# A nanobody against a mixed aromatic and polar site on a PucR regulator

The site on this target, a PucR family purine catabolism regulator from *Candidatus* Hakubella thermalkaliphila, poses a mixed chemical problem. Aromatic rings on its helices lie near charged side chains and polar loops, so a binder must cover the rings while replacing the hydrogen bonds that polar groups lose when water is displaced.

Target sequence, possibly a single domain: MSVTVRDVLSLEVMKPAKLLAGKDGLGRKVRWVHVSDVPEPTRWLVGEEFILTNAVCISHEEALQEKFIYELESINAAGVAISCGGPFLKHVTEGMKRIANSFSLPLIELPWELRFVDIY

Starting nanobody: QVQLVESGGGLVQAGGSLRLSCAASGRTSSIHYMGWFRQAPGKEREIVGAIKRVNDRTYYADSVRGRVTISRDYAQNTVYLQMNSLKPEDTAVYYCAALTDPNAIYIFDPDEYDYWGQGTQVTVSS

This is the structural model for those sequences.
């Protein structure tokens, strides 16, 4: 029995989430939910993770934000949800959406107030 | 150390279909991605789609999404590009390419690909 990104988005706690890109990837299997705030997500990951992040390590430079999306696909991530509107990344950028769409990698924006611990 | 040979190009009427093949030889175990690119006259080479060797995940450019399918035959080290519902704007030379750097992440960039076939012409008439 596999959980998909679509299933994760259907959770009551995910109701404030906005799917911004990668809709064709909503069928991707989710093996883990992983909170990441390090600049190299591949260091600790085995694939099929749904990534939750506040983007602290990449919020200062658009090139890092775009590289992050490439890195997530390189490690076979299931998708990513980014907490925006707080002290780090204000919003998901157009470049991030474009790259995520090219990969069909689900890219989700969360309000800053949503706590990651509540998404399990 | 990798050689790639494309085949299957030709002339087809709009709305028709073609299947391109890319036979790989040499150190094929070093291939991380196989990509299909195309270049129309006066334009830059652009991605059509790619397949990741480890899990067969496929990627497609928006201009062809829904009309093409990439598949692989492991026994023959061959990658296929099935193109359907062809349009005159699909007219181009189509190239097969191999990306062998396991750390490369920019898989839509033709400059990331180390090995290239000679190309096969696809012409779609109206």
């Amino acid at each position: 029995m596999s959980v998909t990104v679509r299933d994760v988005l259907s959770l009551e706690v995910m109701k404030p989430a906005k799917l911004l890109a990668g809709k064709d990837g909503l069928g991707r299997k989710v093996r883990w939910v992983h909170v990441s705030d390090v600049p190299e997500p591949t260091r600790w990951l085995v694939g099929e993770e749904f990534i939750l992040t506040n983007a602290v390590c990449i919020s200062h430079e658009e090139a890092l934000q775009e590289k992050f999306i490439y890195e997530l696909e390189s490690i076979n991530a299931a998708g990513v949800a980014i907490s925006c509107g707080g002290p780090f990344l204000k919003h998901v950028t157009e470049g991030m959406k474009r790259i995520a769409n090219s990969f069909s990698l689900p890219l989700i924006e969360l309000p800053w107030e949503l706590r990651f611990v509540d998404i399990y | 150390q990798v050689q790639l040979v494309e085949s299957g190009g030709g002339l087809v009427q709009a709305g028709g279909s073609l299947r391109l093949s890319c036979a790989a030889s040499g150190r094929t175990s070093s291939i991380h991605y196989m990509g299909w690119f195309r270049q129309a006259p006066g334009k830059e080479r652009e991605i059509v789609g790619a397949i990741k060797r480890v899990n067969d995940r496929t990627y497609y450019a928006d201009s062809v999404r829904g009309r093409v399918t990439i598949s692989r035959d492991y026994a023959q080290n061959t990658v296929y590009l099935q193109m359907n519902s062809l349009k005159p704007e699909d007219t181009a030379v189509y190239y097969c390419a191999a990306l062998t750097d396991p750390n490369a992440i920019y898989i839509f960039d033709p400059d990331e690909y180390d090995y290239w076939g000679q190309g096969t012409q696809v012409t779609v008439s109206s």

All structures and binding changes here are computational predictions, not laboratory measurements. Numbering is sequential along each chain and follows no antibody scheme.

In the starting binder's CDR2, Lys52, Asn55, Arg57 and Tyr59 form a polar network with target Glu73 and Asn76. In CDR3, Ile105 and Tyr106 cover target Tyr70, while Ile107 and Phe108 cover target Phe103. Each variant is made from and compared with the reference, the best design so far.

## 1. Y59F + I107G

With Y59F + I107G applied, binding is predicted to be greatly reduced. Phe59 lacks the hydroxyl that bonds to target Glu73, and Gly107 has no side chain to rest on target Phe103. The variant cannot be placed reliably, and either loss could be responsible.

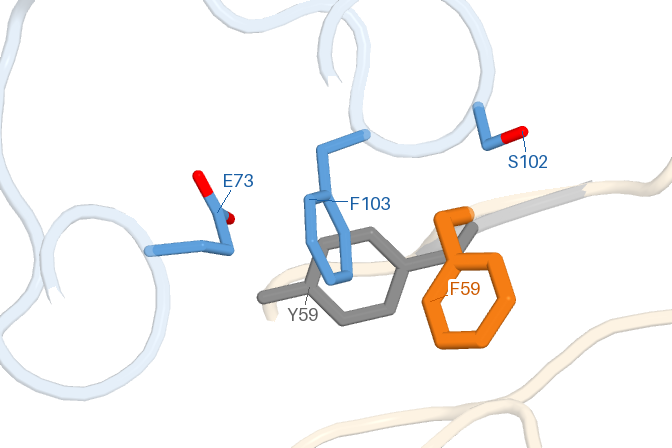
Y59F overlaid on the reference pose near target Glu73 and Phe103, with the old side chain gray, the new one orange and target residues blue. These views use one predicted model apiece and draw its polar contacts as dashes; some don't hold up in repeat predictions, and the text doesn't count them.

## 2. Y106W + F108M

Y106W + F108M, compared with the reference, is predicted to reduce affinity sharply. In CDR3, a larger ring replaces the one against target Tyr70, and a flexible chain replaces the one against target Ser102 and Phe103. A poorer fit is plausible, but the new geometry is uncertain.

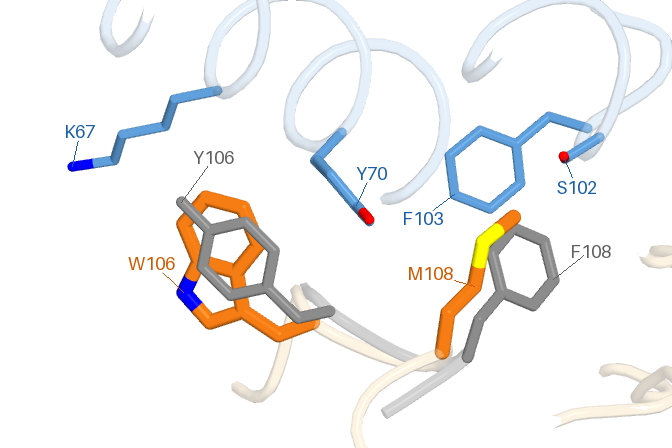
Y106W + F108M beside target Lys67, Tyr70, Ser102 and Phe103.

## 3. Y33F + K52R

The Y33F + K52R form is expected to grip the target far less tightly. Arg52 keeps the bond to the target Glu73 backbone but exchanges target Asn76 for the Ser74 backbone, while CDR1 residue 33 loses a marginal contact with target Ser74. Binder Arg57 and Ile105 newly reach target Asn76 and Glu71, respectively, so the contacts do not readily explain so large a loss.

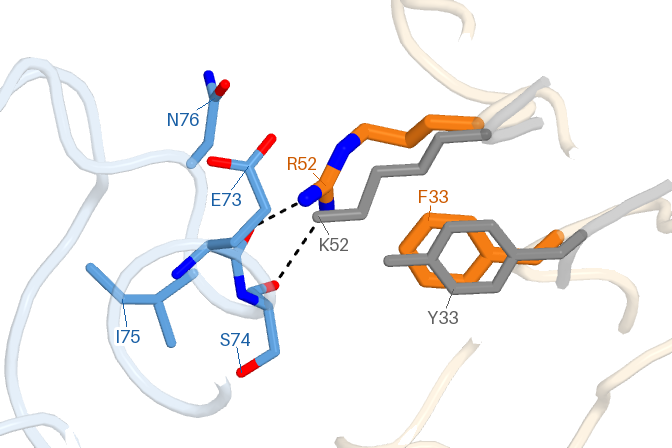
Y33F + K52R beside target Glu73, Ser74 and Asn76.

## 4. R53S + V54S + P110A

R53S + V54S + P110A makes the nanobody bind better in the prediction, and this variant becomes the reference. Positions 53 in CDR2 and 110 in CDR3 have no persistent target contact before or after, and residue 54 still only grazes target Asn76. The benefit may be indirect, perhaps through loop conformation.

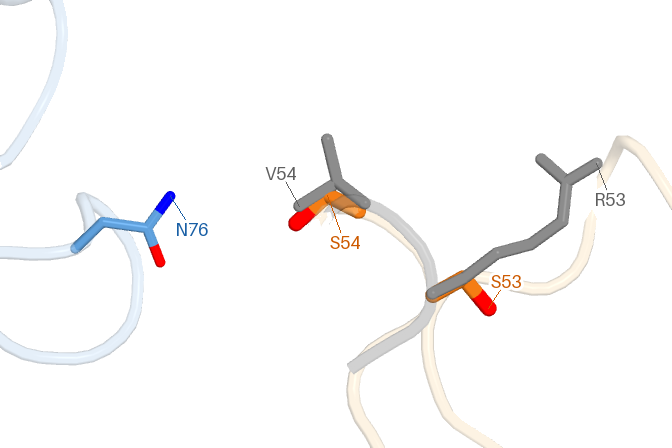
R53S + V54S near target Asn76.

## 5. Y106S + F108W

With Y106S + F108W applied, modelled binding is much weaker. Serine is probably too small to cover target Tyr70 as binder Tyr106 does, and tryptophan may crowd target Ser102 and Phe103. No dependable pose emerges to separate these explanations.

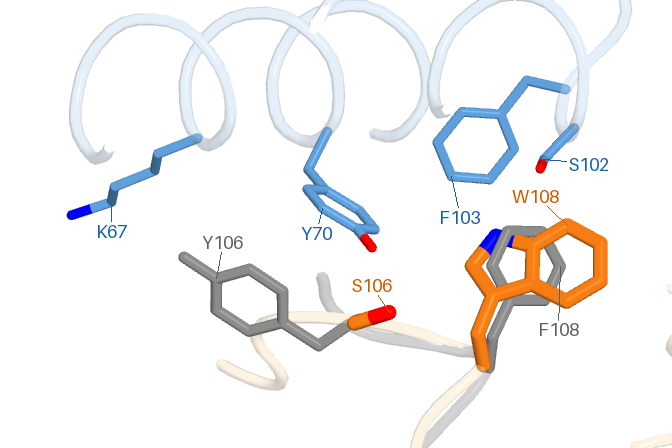
Y106S + F108W overlaid on the reference pose near target Tyr70, Ser102 and Phe103.

## 6. N55S + R57T + Y106K

Relative to the reference, N55S + R57T + Y106K is predicted to lower affinity greatly. The shorter CDR2 side chains give up Asn55's hydrogen bond to target Asn76 and Arg57's salt bridge to target Glu73, and binder Lys52 loses its bonds to both. Lys106 still lies against target Tyr70 and binder Asp62 gains target Asn101, which apparently cannot offset the broken polar network.

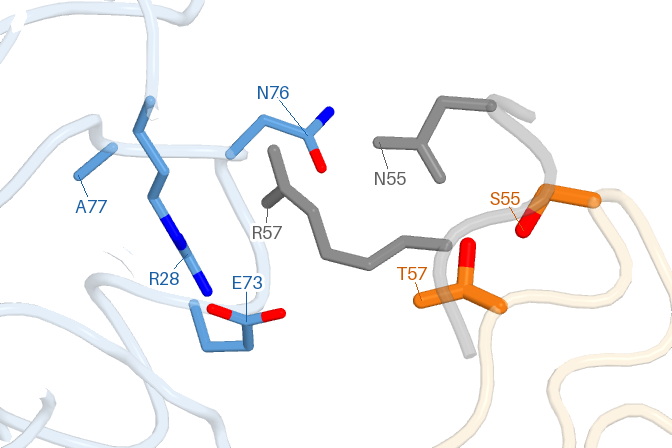
N55S + R57T beside target Arg28, Glu73 and Asn76.

## 7. I105F + Y106G

The I105F + Y106G form is expected to hold the target far more loosely. Phenylalanine adds bulk where Ile105 meets target Lys67 and Tyr70, while glycine removes the neighbouring ring and may loosen CDR3. The resulting contacts are uncertain.

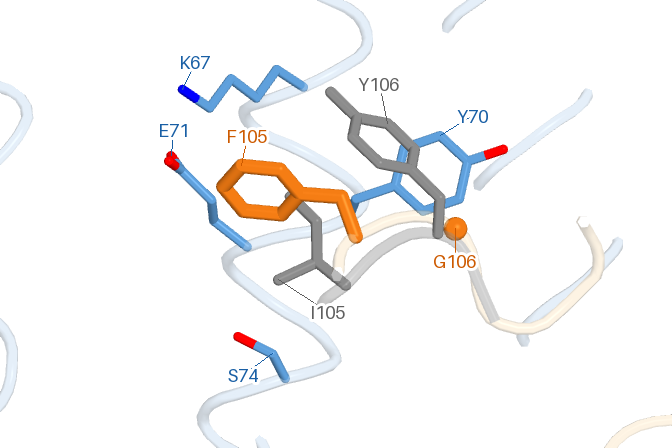
I105F + Y106G overlaid on the reference pose near target Lys67, Tyr70, Glu71 and Ser74.

## 8. K52L + F108V

K52L + F108V makes computed binding far worse. Leucine cannot donate Lys52's hydrogen bonds to the target Glu73 backbone and Asn76, and valine offers target Phe103 less surface than a ring does. Both may matter, though the variant finds no convincing orientation.

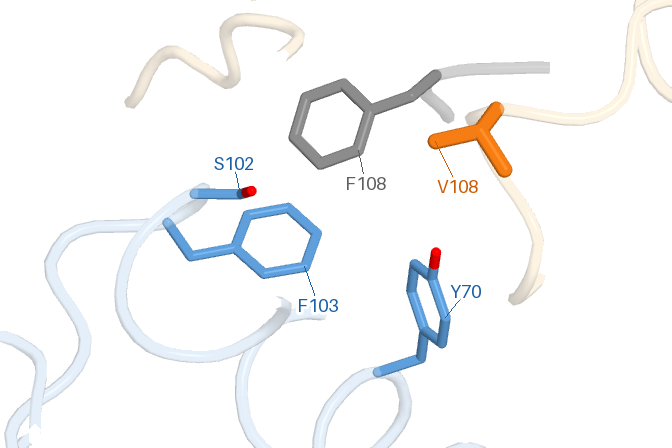
F108V beside target Tyr70, Ser102 and Phe103.

## 9. S54A + Y106K

With S54A + Y106K applied, predicted binding falls steeply. Ser54 only brushes target Asn76, so suspicion falls on the exchange of an aromatic ring for a flexible cation beside target Tyr70 and Lys67. This remains an inference, as the mutations come together and the pose is unresolved.

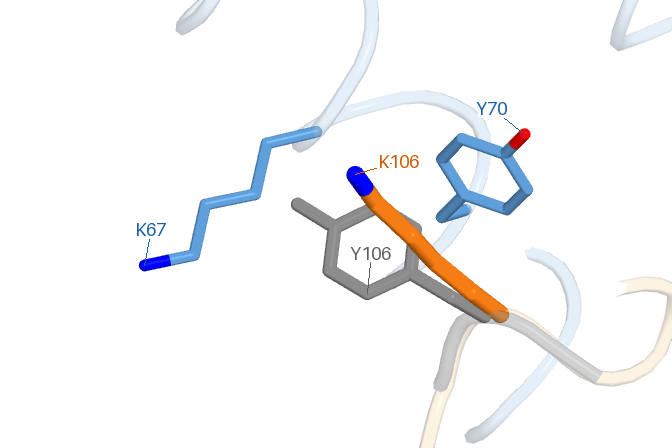
Y106K beside target Lys67 and Tyr70.

## 10. Y33L + Y106L

Y33L + Y106L is predicted to leave affinity far below that of the reference. Residue 33 stays clear of the target and Leu106 still touches target Tyr70. However, binder Lys52, Asn55 and Ile105 lose contacts with target Glu73, Asn76 and Lys67, respectively, while framework Arg65 gains bonds to target Ser102 and Ser104. The binder appears to shift, suggesting that hydrophobicity alone at position 106 may not hold it in place.

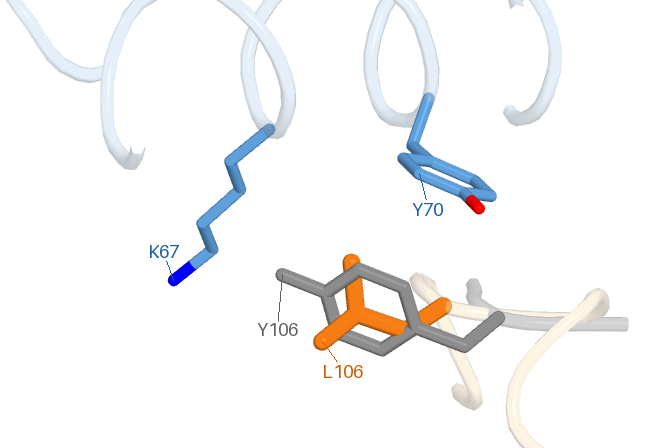
Y106L beside target Lys67 and Tyr70.

## 11. K52R + Y106Q + F108S

The K52R + Y106Q + F108S form has a much weaker predicted grip. Polar side chains replace the CDR3 rings covering target Tyr70 and Phe103, and a bulkier cation replaces the lysine bonded to target Glu73 and Asn76. Lost packing is a likely contributor, although no trustworthy complex is obtained.

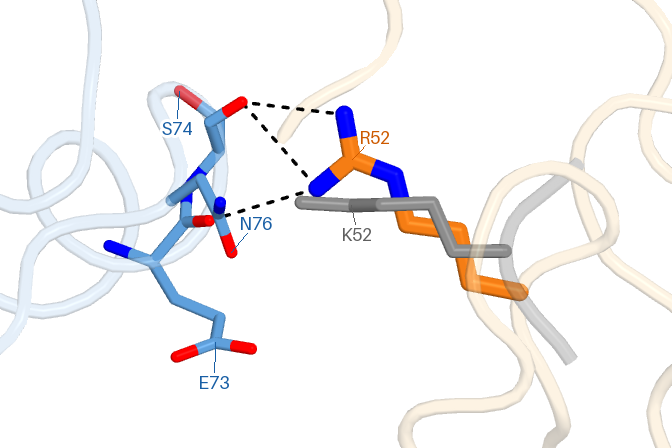
K52R beside target Glu73, Ser74 and Asn76.

## 12. S54V + N55A

S54V + N55A makes the modelled nanobody bind worse. Ala55 stays just within reach of target Asn76 but lacks the amide that bonded to it, and the restored Val54 loses serine's faint contact there. The missing bond is a plausible cause, but the reversion may also undo part of the gain in variant 4.

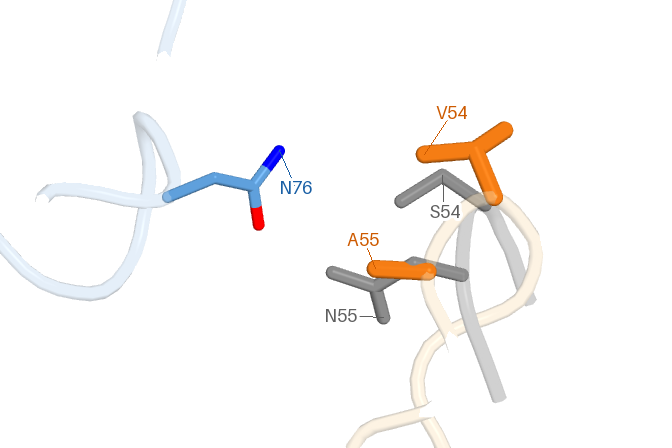
S54V + N55A beside target Asn76.

## 13. N55K + Y59W

With N55K + Y59W applied, binding is expected to be severely reduced. Both mutations enlarge CDR2 side chains, removing the amide paired with target Asn76 and the phenol lying against target Glu73 and Phe103. Crowding is possible, but the placement is too uncertain to confirm it.

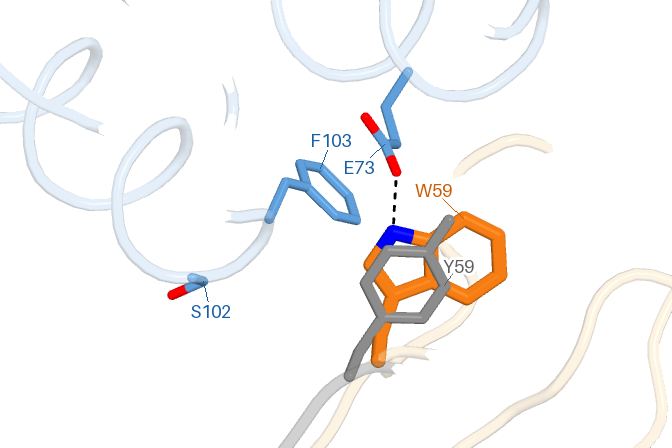
Y59W beside target Glu73, Ser102 and Phe103.

## 14. I107L + F108Y

I107L + F108Y, compared with the reference, is predicted to enhance affinity, and both mutations are carried forward. Leu107 retains contact with target Phe103. Tyr108 keeps the old ring's packing, reaches target Tyr70 and hydrogen-bonds to the backbone and side chain of target Ser102, so its hydroxyl seems suited to this polar rim. Elsewhere, binder Lys52 gains a salt bridge to target Glu73, Ser54 bonds to target Asn76, and Ile105 meets target Glu71.

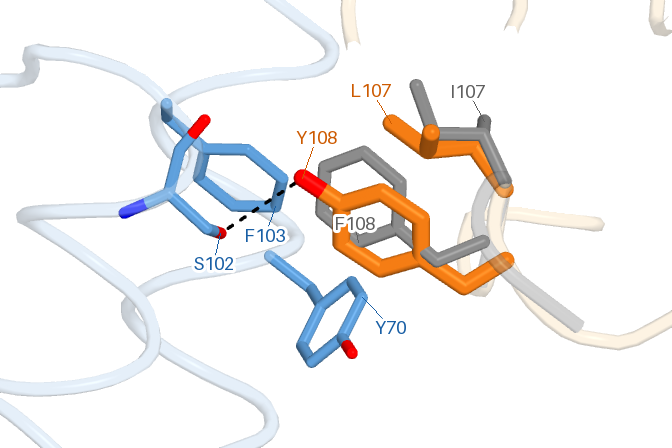
I107L + F108Y beside target Tyr70, Ser102 and Phe103.

## 15. L107P + Y108D

The L107P + Y108D form is predicted to grip more tightly and becomes the reference. Pro107 spans target Tyr70 and Phe103 and may stiffen CDR3. Asp108 leaves target Ser102 and Phe103 but stays against Tyr70, now with a hydrogen bond.

In CDR2, Arg57 gains bonds to the backbone of target Asn76 and Ala77. These changes apparently outweigh the loss of Lys52's salt bridge and Tyr59's hydrogen bond to target Glu73, and of Ser54's bond to target Asn76.

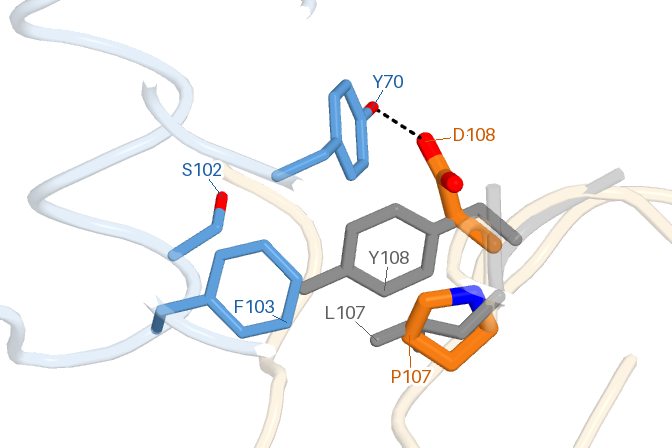
L107P + Y108D beside target Tyr70, Ser102 and Phe103.

## 16. R57D + Y59M

R57D + Y59M makes predicted binding far worse. Aspartate might seem a better neighbour for target Arg28, but it cannot donate Arg57's bonds to the backbone of target Asn76 and Ala77. Methionine also removes the ring against target Ser102 and Phe103. Without a settled pose, the cause stays open.

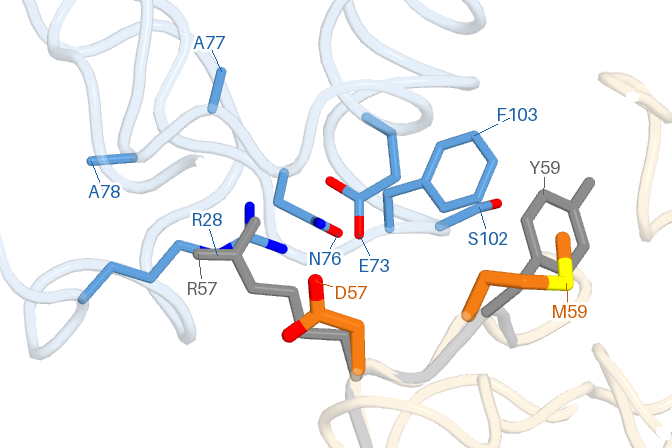
R57D + Y59M overlaid on the reference pose near target Arg28, Asn76, Ala77 and Phe103.

## 17. Y33F + Y59H

With Y33F + Y59H applied, computed binding is reduced. His59 keeps contact with target Ser102 and Phe103 and adds a bond to Ser102, while residue 33 loses its light touch on target Phe103. The cost may lie elsewhere: binder Lys52 loses its bond to the target Glu73 backbone, the binder Tyr60 backbone loses one to target Ser102, and Pro107 leaves target Tyr70.

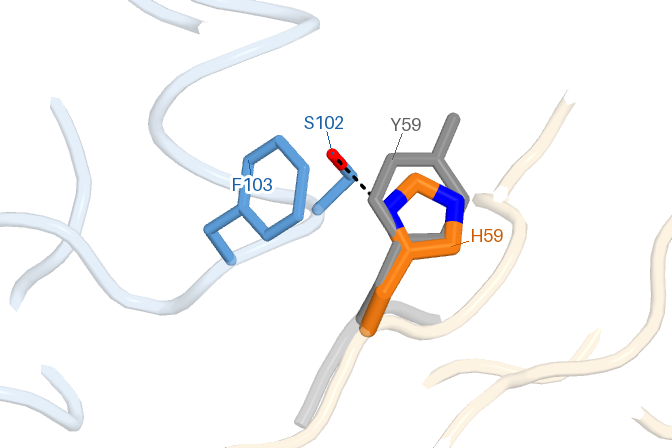
Y59H beside target Ser102 and Phe103.

## 18. P107N + D108E

Against the reference, P107N + D108E is predicted to weaken affinity greatly. Asparagine replaces the rigid, nonpolar ring touching target Tyr70 and Phe103, and glutamate's extra length may misplace the carboxylate that bonds to target Tyr70. The new contacts cannot be assigned reliably.

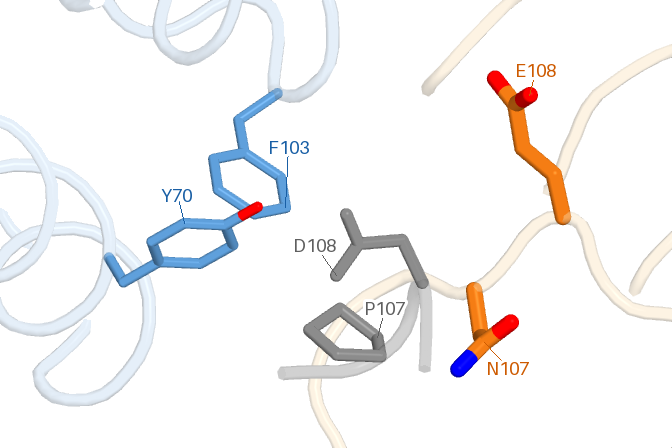
P107N + D108E beside target Tyr70 and Phe103.

## Final design and what the target favors

Variant 15 is the best overall, differing from the start by R53S + V54S + I107P + F108D + P110A. Its predicted binding is far better, and its interface is modelled with confidence.

Final sequence: QVQLVESGGGLVQAGGSLRLSCAASGRTSSIHYMGWFRQAPGKEREIVGAIKSSNDRTYYADSVRGRVTISRDYAQNTVYLQMNSLKPEDTAVYYCAALTDPNAIYPDDADEYDYWGQGTQVTVSS

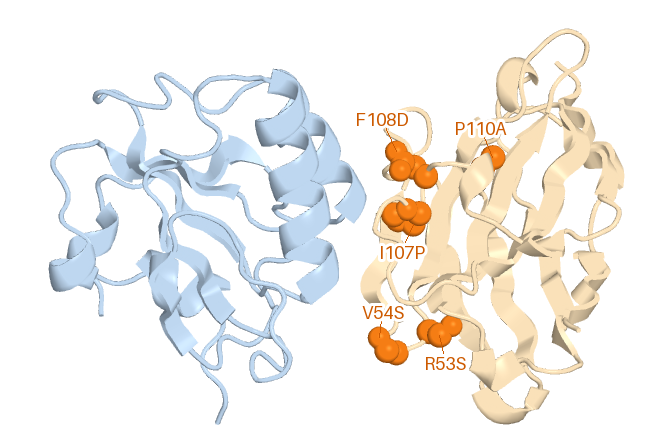
The final complex, with the target pale blue, the binder pale orange and side chains that differ from the start as orange spheres.

In CDR2, the predictions favor hydrogen-bond donors facing target Glu73, Asn76 and Ala77, supplied by Lys52, Asn55 and Arg57. They also favor Tyr59 against target Ser102 and Phe103. From the framework, the Tyr60 backbone bonds to target Ser102 and Arg65 to the target Asn101 backbone. Small residues at binder positions 53, 54 and 110 help as a group.

In CDR3, they favor surrounding target Tyr70 with aliphatic Ile105, aromatic Tyr106, compact Pro107 and the short acceptor Asp108. Position 108 need not be aromatic, at least beside proline.

The predictions argue against replacing Tyr106, removing or enlarging the CDR2 donors, and placing glycine or asparagine at 107. Because every variant combines mutations, these preferences are inferred from patterns rather than isolated for any one position.